Changing a minibinder against a CinA C-terminal domain-containing protein

The target is a CinA C-terminal domain-containing protein from Pseudomonadota.

Target sequence: MTDSLDALADQLGQLLSARGQRVTCAESCTGGGVAEAITRVAGSSGWFDCGFVTYANSAKAQVLGVDSASLAQHGAVSETVVREMAVGARARAGADWAVATSGIAGPGGGTSDKPVGTVWIGVAGPDDHTGAWCFHFAGNRSGVRKAATEQALALLIQQITV

Starting binder sequence: GISVRFIELKGGYVLAIAQSSEGGSSIVALPLPVSENSKDWRRVLEERIRQLEKILEESKSPRTRRNIRNQIRLLKRIYEEAEKRYSQ

Every structure and outcome here is computed from a model of the binding interface rather than measured.

1. With the starting binder as parent, the first candidate combines L15V and I55Q. Binder L15, on strand 2, rests against target L8, A154 and I157, while binder I55, on helix 1, touches target A138. Predicted affinity decreases sharply. The candidate has no reliable bound arrangement, so its contacts cannot be read. Valine may be too short for the hydrophobic patch, or glutamine too polar for its place.

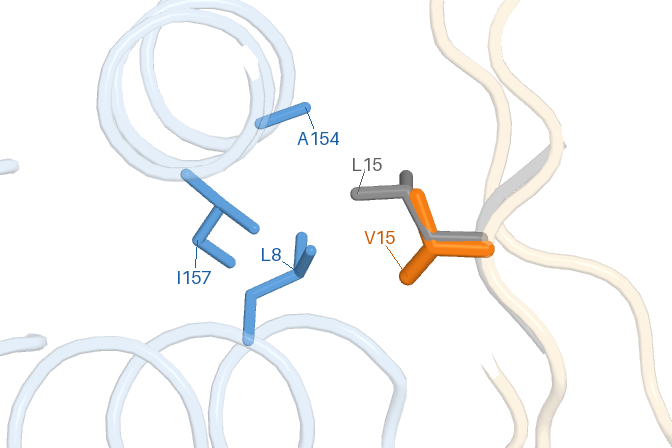
L15V overlaid on the parent's pose, with the old side chain in gray, the new one in orange, and target L8, A154 and I157 in blue. Here and below, any dashes link polar atoms that lie close in one sampled model; the text counts only contacts that most of the models share.

2. L52F and I55L both alter helix 1, where the binder's L52 lies against target H136 and its I55 against target A138. The result is a large decrease in predicted affinity, and the binder cannot be placed with confidence. A phenyl ring may crowd this face of the helix, although the two changes are not separated.

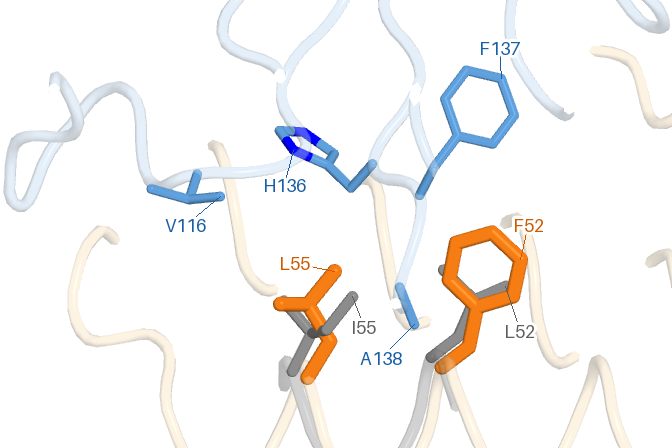
L52F and I55L beside target V116, H136, F137 and A138.

3. L52E alone replaces the leucine that touches target H136 with an acid. Predicted affinity decreases. The glutamate only grazes that histidine, and binder Q71 loses its hydrogen bond to the backbone of target C134. Together with the previous candidate, this suggests that position 52 suits a nonpolar side chain of moderate size.

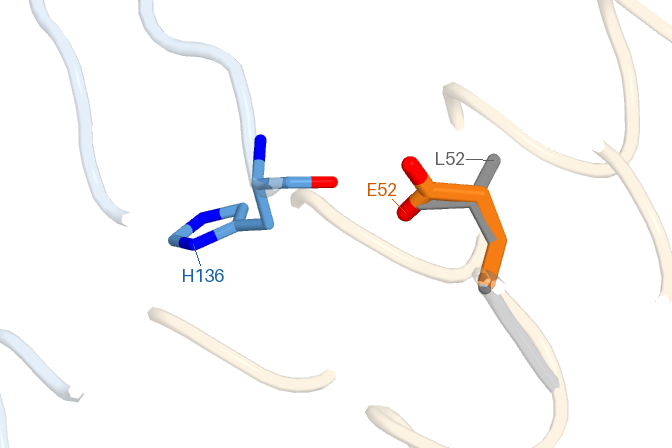
L52E next to target H136.

4. L9P changes a strand 1 leucine that sits against target A7, L8 and Q11. Predicted affinity decreases greatly, and no dependable complex emerges. Proline lacks a backbone amide hydrogen and restricts the chain's angles, so it probably disturbs this strand as well as removing the leucine's reach.

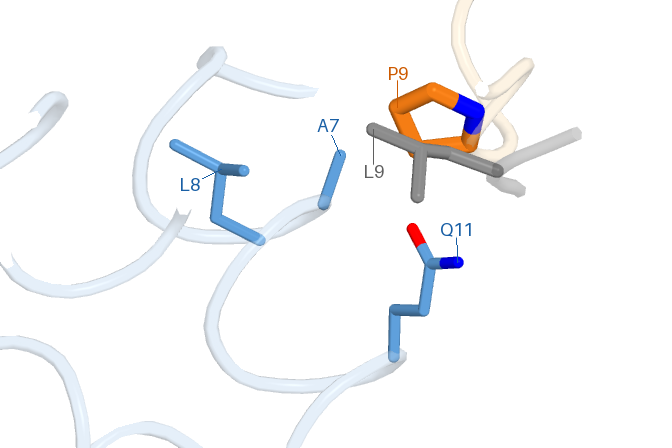
L9P with target A7, L8 and Q11.

5. This candidate pairs Y13M with I55L. The binder's Y13, on strand 2, covers target D3, S4 and A7, and its I55 meets target A138. The pair decreases predicted affinity. Methionine retains only target S4, while the new leucine reaches target H136 and A138. Elsewhere, binder P31 picks up target M1, binder Q71 shifts its hydrogen bond from the backbone of target C134 to that of H136, and binder R5 lets go of the target Q158 backbone. Losing the broad aromatic ring is a plausible cause.

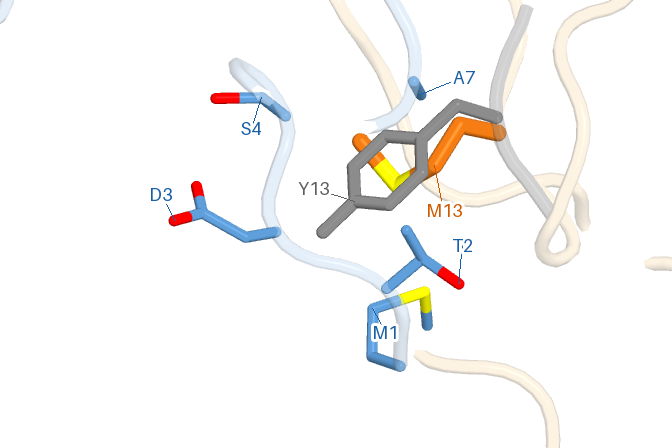
Y13M near target M1, T2, D3, S4 and A7.

6. S25R and E57R introduce two arginines. Binder S25, on strand 3, only brushes target W133 and F135, and binder E57 has no lasting contact with the target. Predicted affinity decreases. Binder R25 lies on target W133 and hydrogen bonds to target Q158, while binder R57 stays unengaged. However, binder R5 loses its bond to the target Q158 backbone, and binder Q71 comes off target F135. The new contacts may come at the expense of more useful ones.

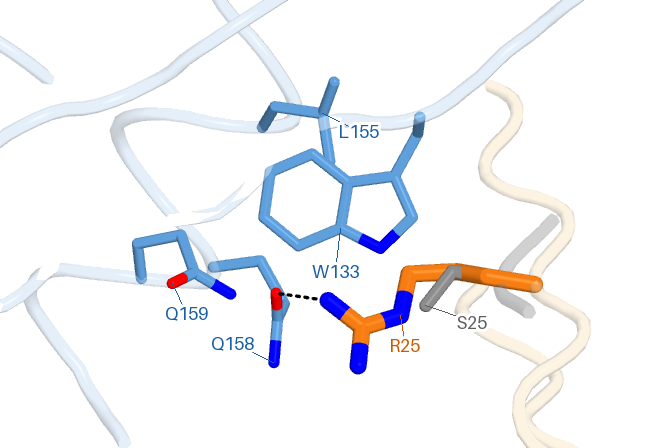
S25R among target W133, L155, Q158 and Q159.

7. Q71H changes a helix 2 glutamine that hydrogen bonds to the backbone of target C134 and leans on target F135. Predicted affinity increases, and this candidate becomes the parent. Histidine keeps both interactions, and binder S25 gains a hydrogen bond to target Q158. The flat, less flexible ring probably fits the phenylalanine better while still offering a polar nitrogen to the backbone.

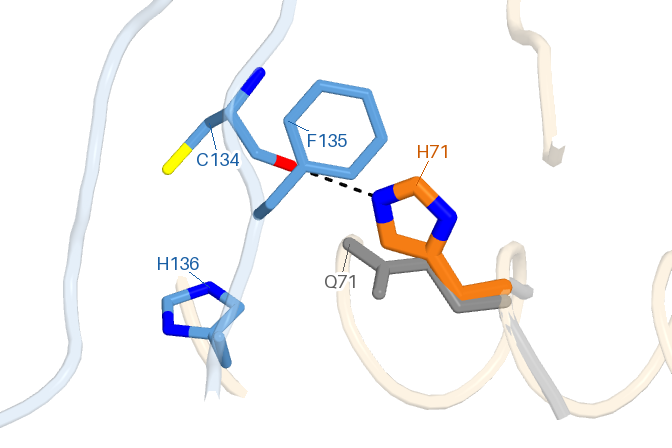
Q71H with target C134, F135 and H136.

8. I17T comes with E58A. Binder I17, on strand 2, touches target Q158, whereas binder E58 makes no consistent contact. Predicted affinity is essentially unchanged, so the parent stays. Threonine still meets target Q158, the alanine contacts nothing steadily, and binder R5 loses its bond to that glutamine's backbone. Threonine branches like isoleucine, which may be enough beside a polar partner.

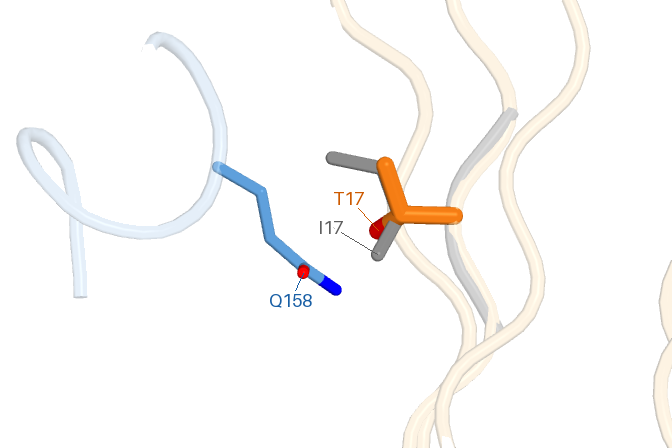
I17T beside target Q158.

9. A29L and H71V are made together. Binder A29, on strand 3, hardly reaches target S4, and binder H71 engages target C134 and F135. A steep decrease in predicted affinity follows. The leucine settles against target S4 and L8, but the valine has no stable contact. Binder L15 also leaves target L8, and binder S25 and N67 lose their hydrogen bonds to target Q158 and C134, respectively. Valine, short and poorly suited to helices, may weaken the hold of helix 2.

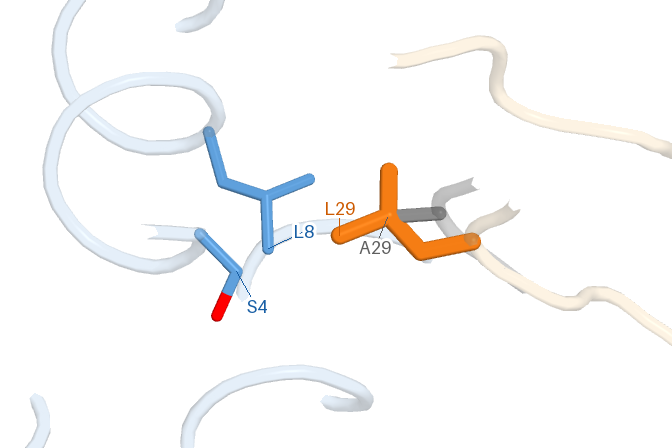
A29L with target S4 and L8.

10. I17Q and Q51L replace binder residues that touch target Q158 and A138, respectively. Predicted affinity decreases. Each new side chain keeps the same partner, and binder R5 loses its bond to the target Q158 backbone. That loss also occurs in candidate 8 without a clear cost, so the contacts do not explain this result.

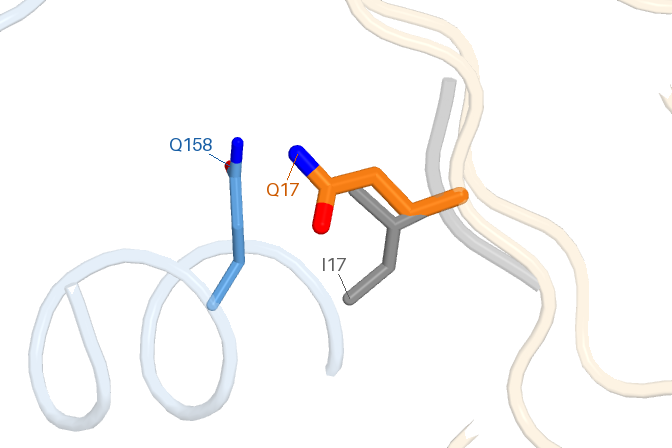
I17Q next to target Q158.

11. This candidate carries R48Y and S61R. In the parent, binder R48 on helix 1 hydrogen bonds to the backbone of target H136 and lies against target F137, while binder S61, in a loop, touches target D113. Predicted affinity decreases by a wide margin, with no trustworthy placement of the binder. Tyrosine may fail to reproduce the arginine's bond, or the loop may lack room for a long side chain despite the acid nearby.

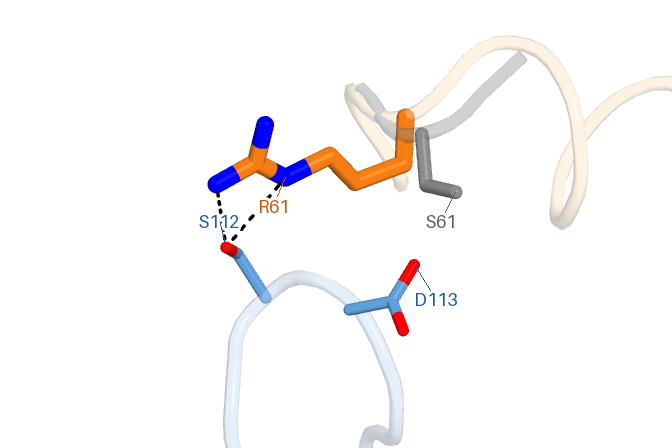
S61R near target S112 and D113.

12. R48F changes only the arginine that meets target H136 and F137. Predicted affinity decreases sharply, and the bound geometry is uncertain. A phenyl ring cannot donate a hydrogen bond to the target backbone. Both candidates with an aromatic residue here fare poorly, which suggests a need for arginine's flexible reach and polar tip.

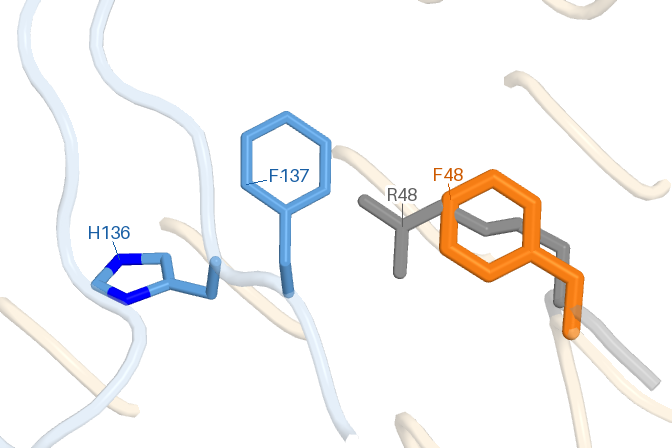
R48F with target H136 and F137.

13. A29L is now paired with Q51G. The binder's A29 skims target S4, and its Q51 rests on target A138. Predicted affinity increases, and both changes pass into the new parent. The leucine contacts target S4 and L8, the glycine scarcely meets target A138, and binder I55 gains target P115. Binder L15 leaves target L8, and binder R5 and S25 lose their bonds to target Q158. Filling space at position 29 or relieving crowding at 51 may outweigh these losses, though neither is isolated. The result also points toward H71V as the liability in candidate 9.

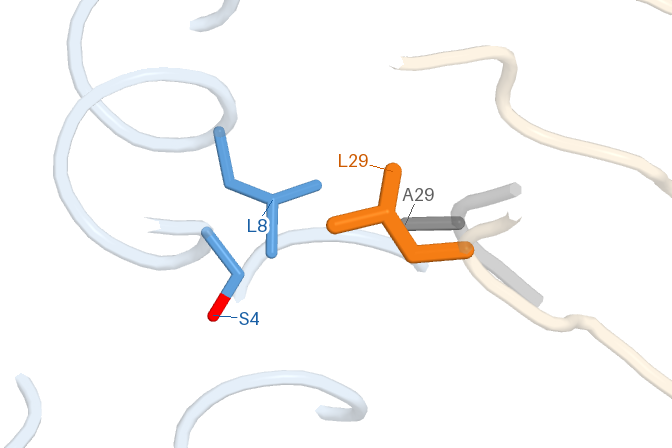
A29L beside target S4 and L8.

14. Y13L and I17K both alter strand 2. In this parent, binder Y13 spreads over target T2, D3, S4 and A7 and hydrogen bonds to the backbone of T2 and S4, while binder I17 touches target Q158. The decrease in predicted affinity is large. Leucine makes only glancing contact, although lysine both touches and hydrogen bonds to target Q158. Binder S25 gains a bond to target W133, but binder R5 loses target T161 and binder L9 loses target L8. As in candidate 5, removing the tyrosine probably loosens the grip on the target's N-terminus.

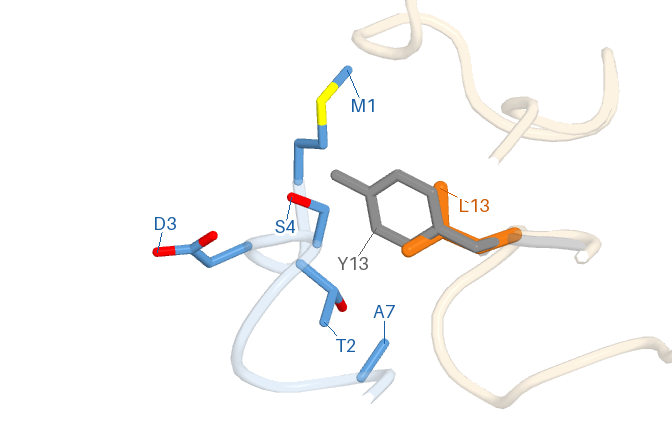
Y13L with target M1, T2, D3, S4 and A7.

15. I27L and L29P lie on strand 3. Binder I27 contacts target A154, L155 and Q158, and its backbone hydrogen bonds to target Q151. Binder L29 touches target S4 and L8. Predicted affinity increases, making this candidate the parent. All those contacts persist, and the new leucine also reaches target F135. Binder L15 regains target L8, and binder R5 and S25 again bond to target Q158. Leucine's more distant branch point likely extends the hydrophobic contact, while compact proline may leave its neighbors room to settle.

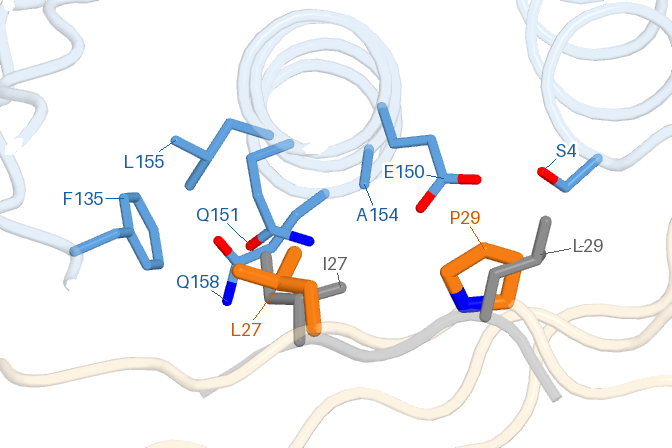
I27L and L29P among target S4, F135, E150, Q151, A154, L155 and Q158.

16. L9F is combined with H71L. Binder L9 meets target A7, L8 and Q11, and binder H71 engages target C134 and F135. Predicted affinity holds about level, and the parent is retained. Phenylalanine adds target I157, while leucine keeps target F135 without the backbone bond. Binder Y13, L27 and P29 gain interactions, but binder R5 loses its hydrogen bonds and binder L15 leaves target L8. Gains and losses may cancel, and leucine appears to have the reach that valine lacks at position 71.

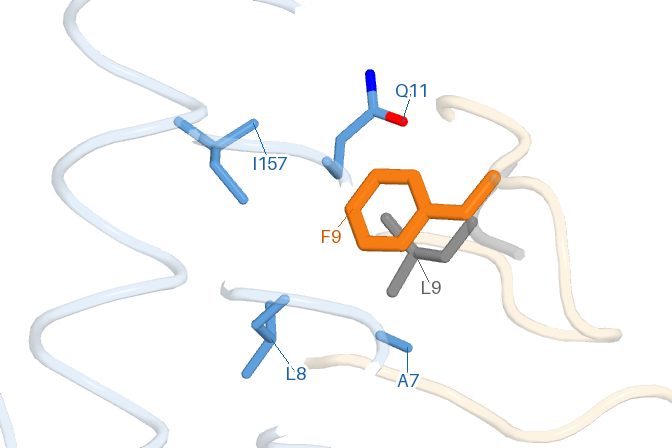
L9F near target A7, L8, Q11 and I157.

17. L27I restores the original residue in place of the leucine that contacts target F135, Q151, A154, L155 and Q158. This reversal decreases predicted affinity. Isoleucine keeps every partner except target F135, while binder S25 loses its bond to target Q158 and binder I55 comes off target F137. The single change shows that leucine itself contributes in this parent, probably by bridging the target's helix and strand.

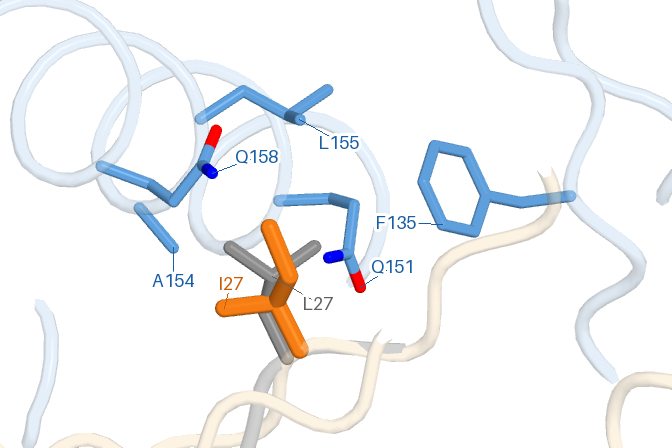
L27I with target F135, Q151, A154, L155 and Q158.

18. L27T and P29R put polar residues on strand 3, where binder L27 spans target F135 and the helix around A154, and binder P29 touches target S4 and L8. Predicted affinity decreases greatly. Threonine only hydrogen bonds to target Q151. Arginine keeps target S4 and forms a salt bridge with target E150, but binder Y13 lifts off target D3, S4 and A7. Polar links apparently cannot repay so much lost packing.

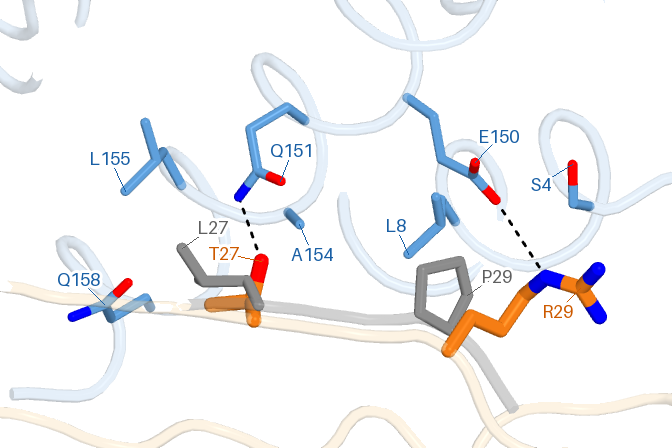
L27T and P29R beside target S4, L8, E150, Q151, A154, L155 and Q158.

The best design overall is candidate 15, whose predicted affinity is far above that of the starting binder. It differs from the start by I27L, A29P, Q51G and Q71H, and its interface is modelled with confidence.

Final binder sequence: GISVRFIELKGGYVLAIAQSSEGGSSLVPLPLPVSENSKDWRRVLEERIRGLEKILEESKSPRTRRNIRNHIRLLKRIYEEAEKRYSQ

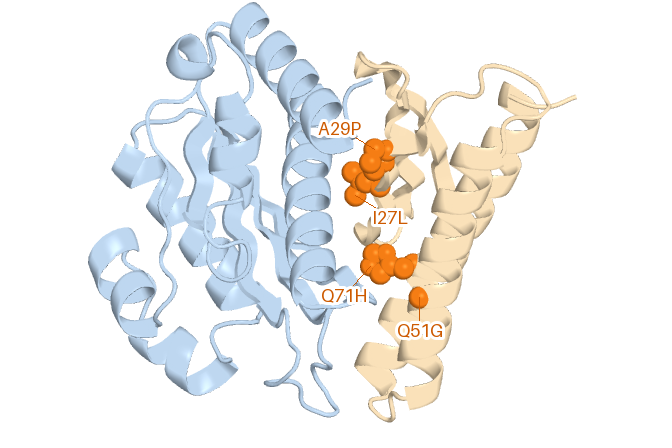
The whole final complex, with the target in pale blue, the binder in pale orange, and side chains that differ from the start as orange spheres.

Against this target, the predictions favor a largely nonpolar binder sheet laid across the target's helices. Binder L9 and L15 cover the patch around target L8, and tyrosine at 13 covers the N-terminus. Position 27 prefers leucine, which reaches target F135, over isoleucine. Proline fits at 29, though its own contribution is not isolated. Around this core, binder R5 and S25 hydrogen bond to target Q158, and binder K10 pairs with target D10.

On the binder's helices, the predictions favor arginine at 48, leucine at 52 against target H136, and histidine at 71, where reaching target F135 seems important. Binder I55 and I68 add nonpolar contact around target H136, binder N67 bonds to target C134 and H136, and binder S61, R63 and T64 supply polar partners for target D113.

The models argue against proline at binder position 9, aromatic rings at 48 and an acid at 52. Less directly, paired changes warn against shorter side chains at 15 and 71, losing the ring at 13, a bulky ring at 52, and polar residues at 27 and 29. A new hydrogen bond or salt bridge is not expected to improve affinity when it costs established packing.